User: The target is cysteine methyltransferase from Gammaproteobacteria.

Target sequence: MSEQHARVHAALRRIPAGRVVSYGQLAAQAGIPRGARVAVAALRSAPDDAELPWHRVLRADGRIGFPPDHPLHGEQRLRLQNEGVVVVDGRVSMSRYRADDRPANSLLLPAVDDP

Starting nanobody: QVQLVESGGGLVQPGGSLRLSCAASGFTFSKFNMYWVRQPPGKGLEWVSGINGDSSITIYADSVEGRFTIIRDNDKKMVYLQMTSLKTEDTAVYYCAKGVTSISSLGRMYEGQGTQVTVSS

Predicted structure:
Amino acid sequence: MSEQHARVHAALRRIPAGRVVSYGQLAAQAGIPRGARVAVAALRSAPDDAELPWHRVLRADGRIGFPPDHPLHGEQRLRLQNEGVVVVDGRVSMSRYRADDRPANSLLLPAVDDP
Amino acid sequence: QVQLVESGGGLVQPGGSLRLSCAASGFTFSKFNMYWVRQPPGKGLEWVSGINGDSSITIYADSVEGRFTIIRDNDKKMVYLQMTSLKTEDTAVYYCAKGVTSISSLGRMYEGQGTQVTVSS
Repeated sequence: MSEQHARVHAALRRIPAGRVVSYGQLAAQAGIPRGARVAVAALRSAPDDAELPWHRVLRADGRIGFPPDHPLHGEQRLRLQNEGVVVVDGRVSMSRYRADDRPANSLLLPAVDDP
Repeated sequence: QVQLVESGGGLVQPGGSLRLSCAASGFTFSKFNMYWVRQPPGKGLEWVSGINGDSSITIYADSVEGRFTIIRDNDKKMVYLQMTSLKTEDTAVYYCAKGVTSISSLGRMYEGQGTQVTVSS
């Protein structure tokens, strides 16, 4: 397992339940700018017993990365819905559910709907 | 060793009903989402329905919503698919499937023999 993959796994474990990231955002949070393909590879390389929250990672437009007829499409959809994330036609609102990448306890502007 | 054994298939006329069963063993059943998938003749596998561990959420493919009901019994380690208003396009081998914890375990998400459902007049 490469050091880049280990950083991706660590960043992924920090994404809280009910929040999502894109592959590119995950890679950036792992210190790998423009590294979406590295993030994909890191997820595929994870040991089965790692219990990574891979379901919280989506395409940039919020679509589940598996085709609708793929068995893992249902698995990701159901895991997201179990965490209160709304999935419509295989898509999640990234403006509503994207994880905040700021340090804990940072003061933020008041939350607003998707601008 | 994970085992999934499907049963209850058969030959039915269009408009008929059928209940499929899946007996599960070899894992902590209530921990995992469970699914039905099917393989129509000459086609690839397609997802049919899913249910989470405590039955609080069920999901269905558009083609079966309103006609099929997925049910699980965690005490008996069973999954069921109640099918009604069956159509000829529902003809397929139906497989029970166990959810996975990692995408790296993609080889075999499910390991039943399947049960044949044939809908014809």

Model: All structures and binding effects here are computed, not measured.

User: What happens when the binder mutates isoleucine 57 to valine and methionine 109 to glycine?

Model: Ile57 touches the target's Leu78, Gln81 and Asn82, and Met109 its Pro71. The pair is predicted to be neutral, so the starting design remains the baseline. Val57 gives up Leu78 and Gly109 has no steady partner, losses perhaps offset by a new hydrogen bond from binder Asn33 to target Glu75.

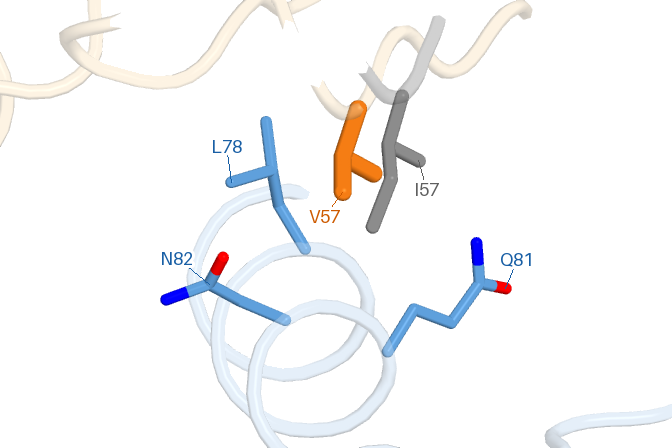
Isoleucine 57 to valine, old side chain gray and new orange, with target Leu78, Gln81 and Asn82 in blue. In every panel, a dashed line is a polar contact in that particular model; a bond that most other predictions lack is treated as absent in the text.

User: And threonine 101 to arginine?

Model: Thr101 hydrogen-bonds to target Asp48 and Trp54. Predicted affinity is essentially unchanged, and the baseline stays. Arginine forms a salt bridge with target Glu51 but approaches the positive Arg79, so attraction and repulsion may cancel.

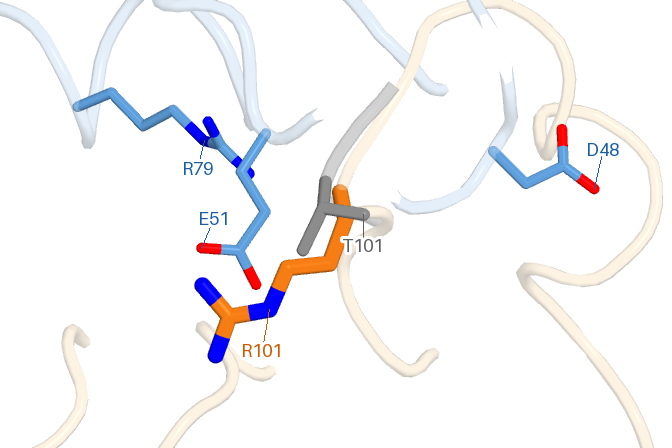
Threonine 101 to arginine, with target Asp48, Glu51 and Arg79.

User: What about valine 100 to threonine?

Model: Val100 hydrogen-bonds through its backbone to target Arg79. The mutation is predicted to be neutral and is dropped. Threonine, similar in shape, keeps that bond.

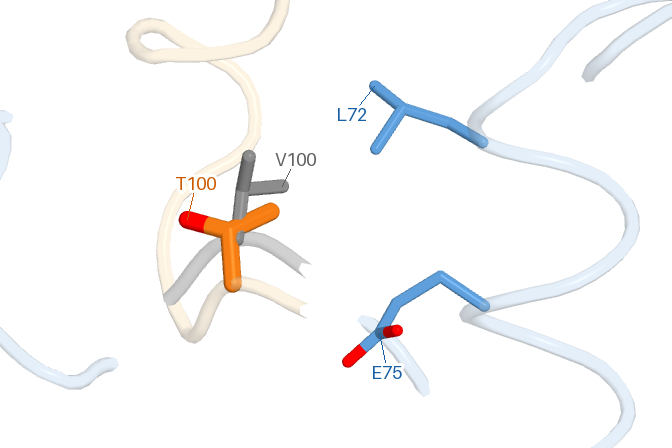
Valine 100 to threonine, near target Leu72 and Glu75.

User: How does threonine 101 to asparagine fare?

Model: Thr101 bonds to the target's Asp48 backbone and Trp54. This variant is predicted to bind better and becomes the baseline. Asn101 holds both residues through its backbone, rests against Asp48 and Glu51, and hydrogen-bonds to Arg79. A neutral amide probably suits this patch of mixed charges.

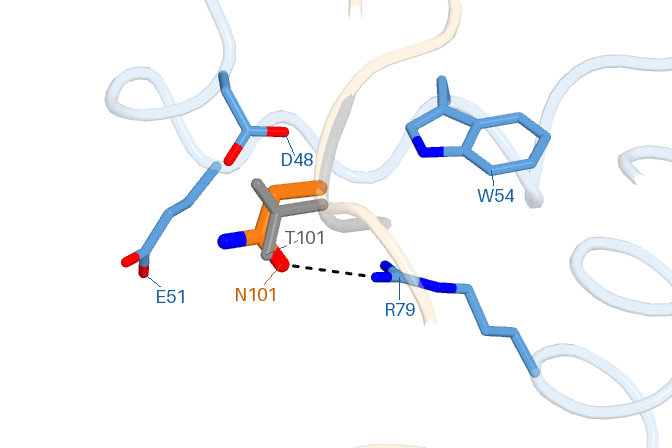
Threonine 101 to asparagine, with target Asp48, Glu51, Trp54 and Arg79.

User: What of asparagine 52 to histidine with isoleucine 59 to proline?

Model: Asn52 touches target Leu78 and bonds to Asn82, while Ile59 lies against Gly74, Arg77 and Leu78. Predicted affinity decreases sharply, and both are discarded. No reliable bound arrangement emerges. Proline may disrupt the binder's strand, but the two effects cannot be separated.

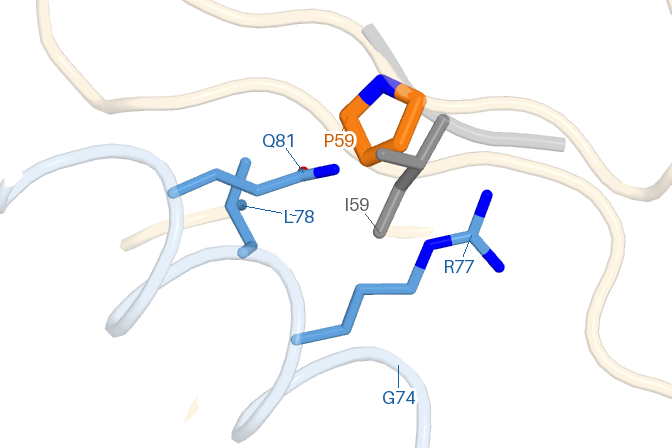
Isoleucine 59 to proline, with target Gly74, Arg77, Leu78 and Gln81.

User: And serine 102 to lysine?

Model: Ser102 hydrogen-bonds to target Ala46 and Asp48. The mutation is predicted to be strongly deleterious and is rejected. The binder cannot be placed with confidence, so crowding by the longer side chain is only a guess.

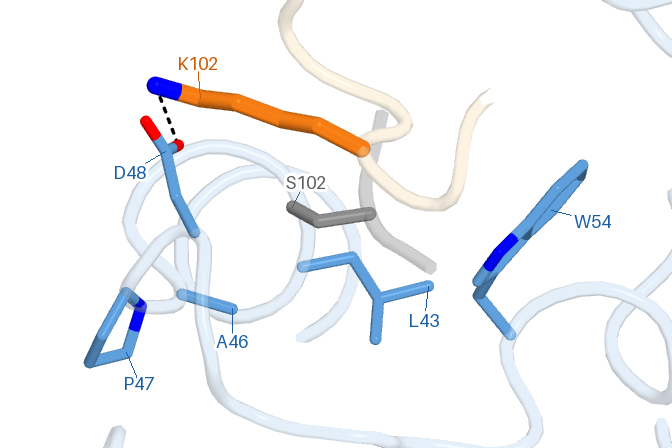
Serine 102 to lysine, near target Ala46, Pro47 and Asp48.

User: What does tyrosine 35 to methionine do?

Model: Tyr35 contacts target Gly74, Glu75 and Leu78, hydrogen-bonding to Glu75. Predicted affinity increases greatly, giving a new baseline. Met35 retains Gly74 and Glu75, while binder Asn33 now bonds to Glu75 and binder Val37 reaches target Pro71. The slimmer, flexible side chain may let this target helix settle closer.

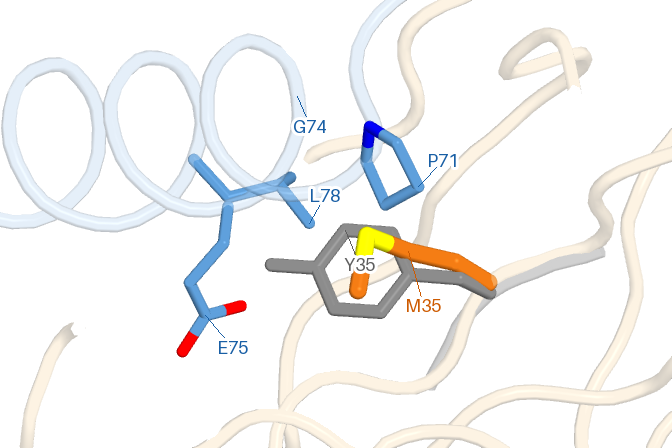
Tyrosine 35 to methionine, with target Pro71, Gly74, Glu75 and Leu78.

User: How about glycine 50 to alanine plus serine 102 to lysine?

Model: Gly50 grazes target Leu78, and Ser102 bonds to Ala46 and Asp48. The pair is far inferior by the score and is dropped. Ala50 adds little contact. Lys102 gains a salt bridge to Asp48, but binder Asn101 loses that residue and binder Ile103 loses target Trp54. Lysine probably unsettles the loop, consistent with its earlier result alone.

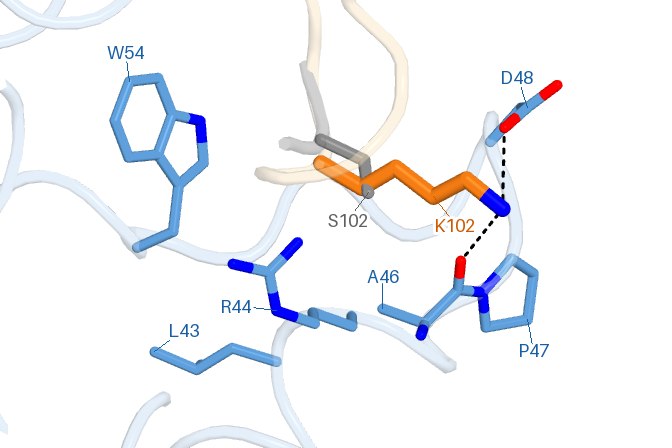
Serine 102 to lysine, with target Ala46, Pro47, Asp48 and Trp54.

User: And valine 100 to tyrosine?

Model: Val100 meets target Arg79 through its backbone. The variant is predicted to bind worse, so valine stays. That bond survives, but binder Trp47 and Ser105 lose packing against target Asp69 and Asp48, respectively. The bulky ring may shift the binder's fit.

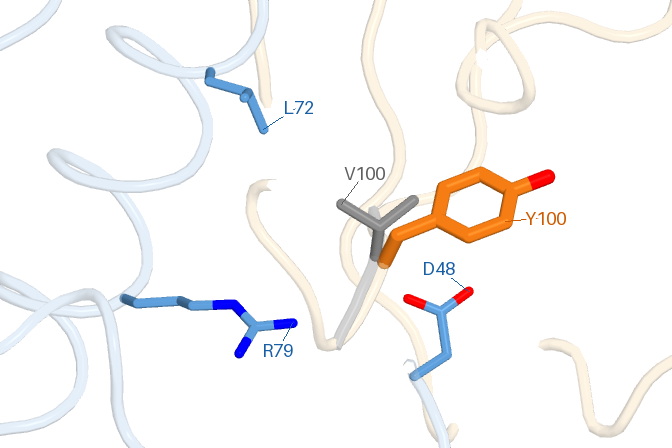
Valine 100 to tyrosine, near target Asp48, Leu72 and Arg79.

User: What comes of leucine 106 to valine with tyrosine 110 to methionine?

Model: Leu106 touches target His70 and Leu72, while Tyr110 has no lasting contact. Together the mutations are predicted to be beneficial, and both enter the baseline. Val106 keeps only Leu72, Met110 finds no steady partner, and binder Asn101 regains a backbone bond to target Trp54 that was lost when Met35 arrived. The loop may sit better, though neither mutation can be credited alone.

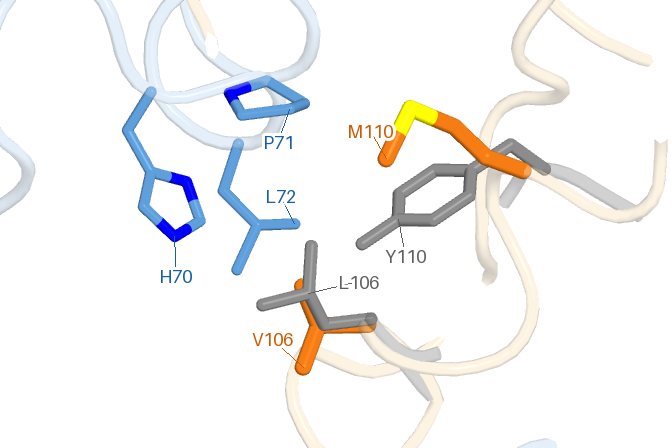
Leucine 106 to valine and tyrosine 110 to methionine, with target His70, Pro71 and Leu72.

User: What about glycine 99 to tyrosine?

Model: Gly99 only brushes target Glu75. Predicted affinity decreases steeply, so glycine remains. Tyrosine bonds to target Trp54 and contacts Leu72, Glu75 and Arg79, but binder Val100 loses its backbone bonds to Glu75 and Arg79. The ring seems to displace interactions worth more than its own.

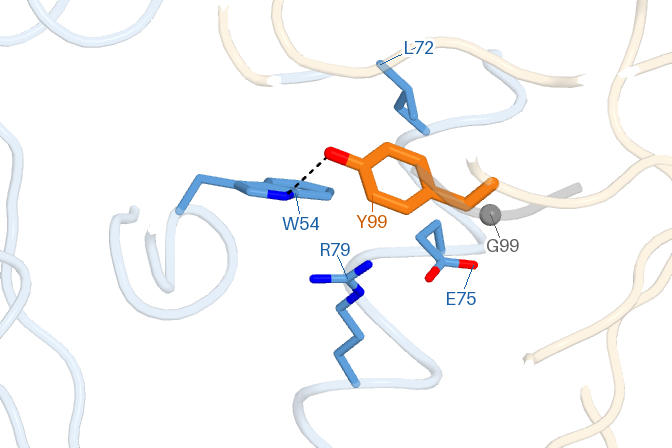
Glycine 99 to tyrosine, with target Trp54, Leu72, Glu75 and Arg79.

User: And returning methionine 35 to tyrosine?

Model: Met35 rests on target Gly74 and Glu75. The reversal is predicted to bind far worse and is rejected. Tyrosine recovers Leu78 and its Glu75 bond, yet binder Val37 and Trp47 both lose target Pro71. This supports the idea that the ring holds the helix away.

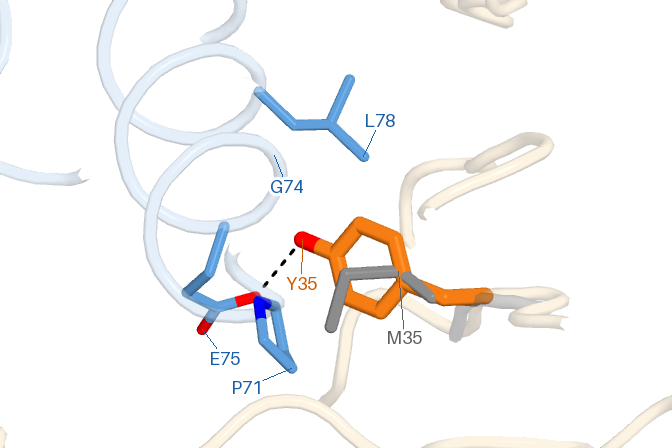
Methionine 35 to tyrosine, with target Pro71, Gly74, Glu75 and Leu78.

User: How does valine 106 to phenylalanine compare?

Model: Val106 contacts target Leu72. This round is about level by the score, leaving the baseline in place. Phenylalanine also covers His70 and Pro71, so there appears to be room for bulk but little reward.

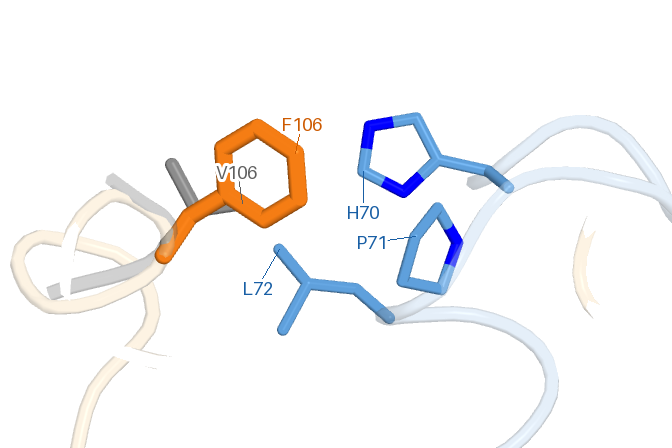
Valine 106 to phenylalanine, with target His70, Pro71 and Leu72.

User: And asparagine 52 to glycine?

Model: Asn52 hydrogen-bonds to target Asn82. The mutation is predicted to be neutral and is not kept. The bond disappears and glycine merely skims target Leu78, suggesting that the bond contributes little, perhaps because water can replace it.

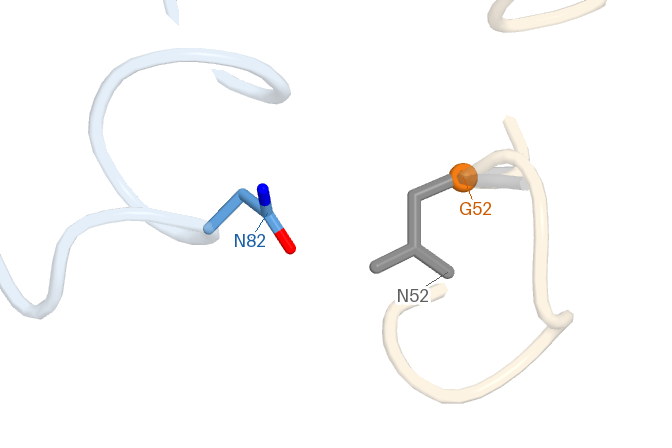
Asparagine 52 to glycine, beside target Asn82.

User: What of isoleucine 59 to methionine with valine 100 to tyrosine?

Model: Ile59 touches target Gly74, Arg77 and Leu78, and Val100 bonds to Glu75 and Arg79. The pair is inferior by the score and is set aside. Met59 trades Gly74 for Gln81, while Tyr100 reaches Asp48 but loses the Glu75 bond. Tyrosine was unfavorable alone, so methionine need not be responsible.

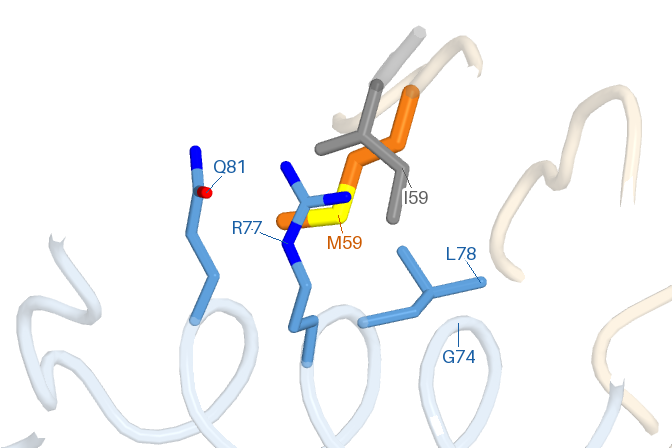
Isoleucine 59 to methionine, with target Gly74, Arg77, Leu78 and Gln81.

User: How about glycine 50 to threonine with isoleucine 59 to valine?

Model: Gly50 scarcely reaches target Leu78, while Ile59 spans Gly74, Arg77 and Leu78. This round is predicted to be strongly deleterious, and the baseline holds. Both new residues contact only Leu78, and binder Asn33 and Met35 lose Leu78 and Gly74, respectively. Crowding at position 50, reduced reach at 59, or both could explain it.

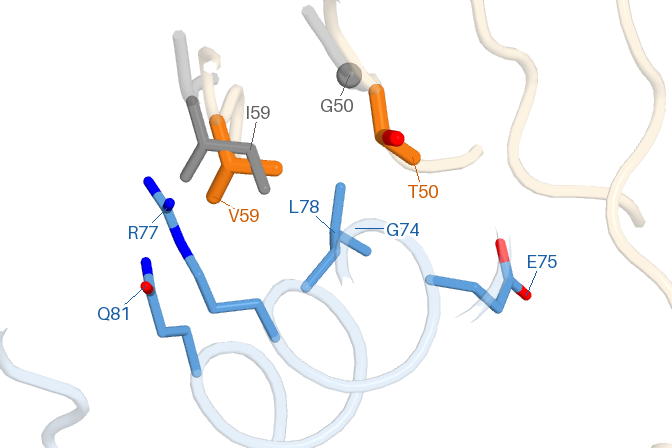
Glycine 50 to threonine and isoleucine 59 to valine, near target Gly74, Arg77 and Leu78.

User: And isoleucine 59 to glutamine?

Model: Ile59 lies along target Gly74, Arg77 and Leu78. Predicted affinity holds roughly steady, so isoleucine stays. Glutamine still touches Arg77 and Leu78 and hydrogen-bonds to Arg77 and Gln81, which may compensate for losing Gly74.

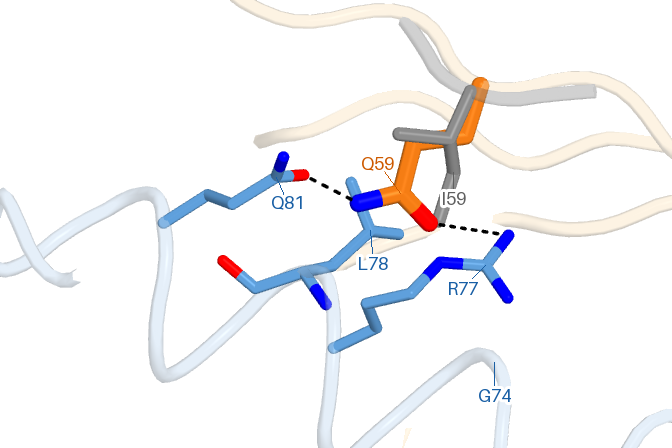
Isoleucine 59 to glutamine, with target Gly74, Arg77, Leu78 and Gln81.

User: Which design is best overall?

Model: It combines tyrosine 35 to methionine, threonine 101 to asparagine, leucine 106 to valine and tyrosine 110 to methionine. It is predicted to bind far better than the start, with a confidently modelled interface.

Final sequence: QVQLVESGGGLVQPGGSLRLSCAASGFTFSKFNMMWVRQPPGKGLEWVSGINGDSSITIYADSVEGRFTIIRDNDKKMVYLQMTSLKTEDTAVYYCAKGVNSISSVGRMMEGQGTQVTVSS

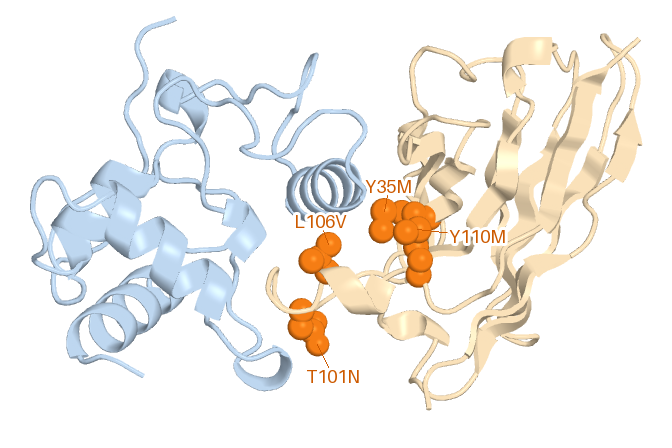
The whole final complex, target pale blue and binder pale orange, with mutated side chains as orange spheres.

User: What does this target want from a binder?

Model: The predictions favor a close fit along the target helix from Pro71 to Asn82. On the binder, that means flexible methionine over tyrosine at 35, Asn33 bonding to target Glu75, and hydrophobic packing from Val37, Trp47, Ile57 and Ile59, with glutamine tolerated at 59.

In the binder's long loop, they favor glycine at 99, a compact residue at 100, a neutral amide at 101 and a small serine at 102. These support hydrogen bonds to target Ala46, Asp48, Trp54, Glu75 and Arg79. Binder Ile103, never varied, sits among target Leu43, Trp54, Phe66 and Leu72. Binder position 52 tolerates glycine, and 106 phenylalanine.

The predictions disfavor tyrosine at binder positions 35, 99 and 100, lysine at 102, and the pairs His52 with Pro59 and Thr50 with Val59. A larger side chain's new contacts seldom seem to repay what its neighbors lose.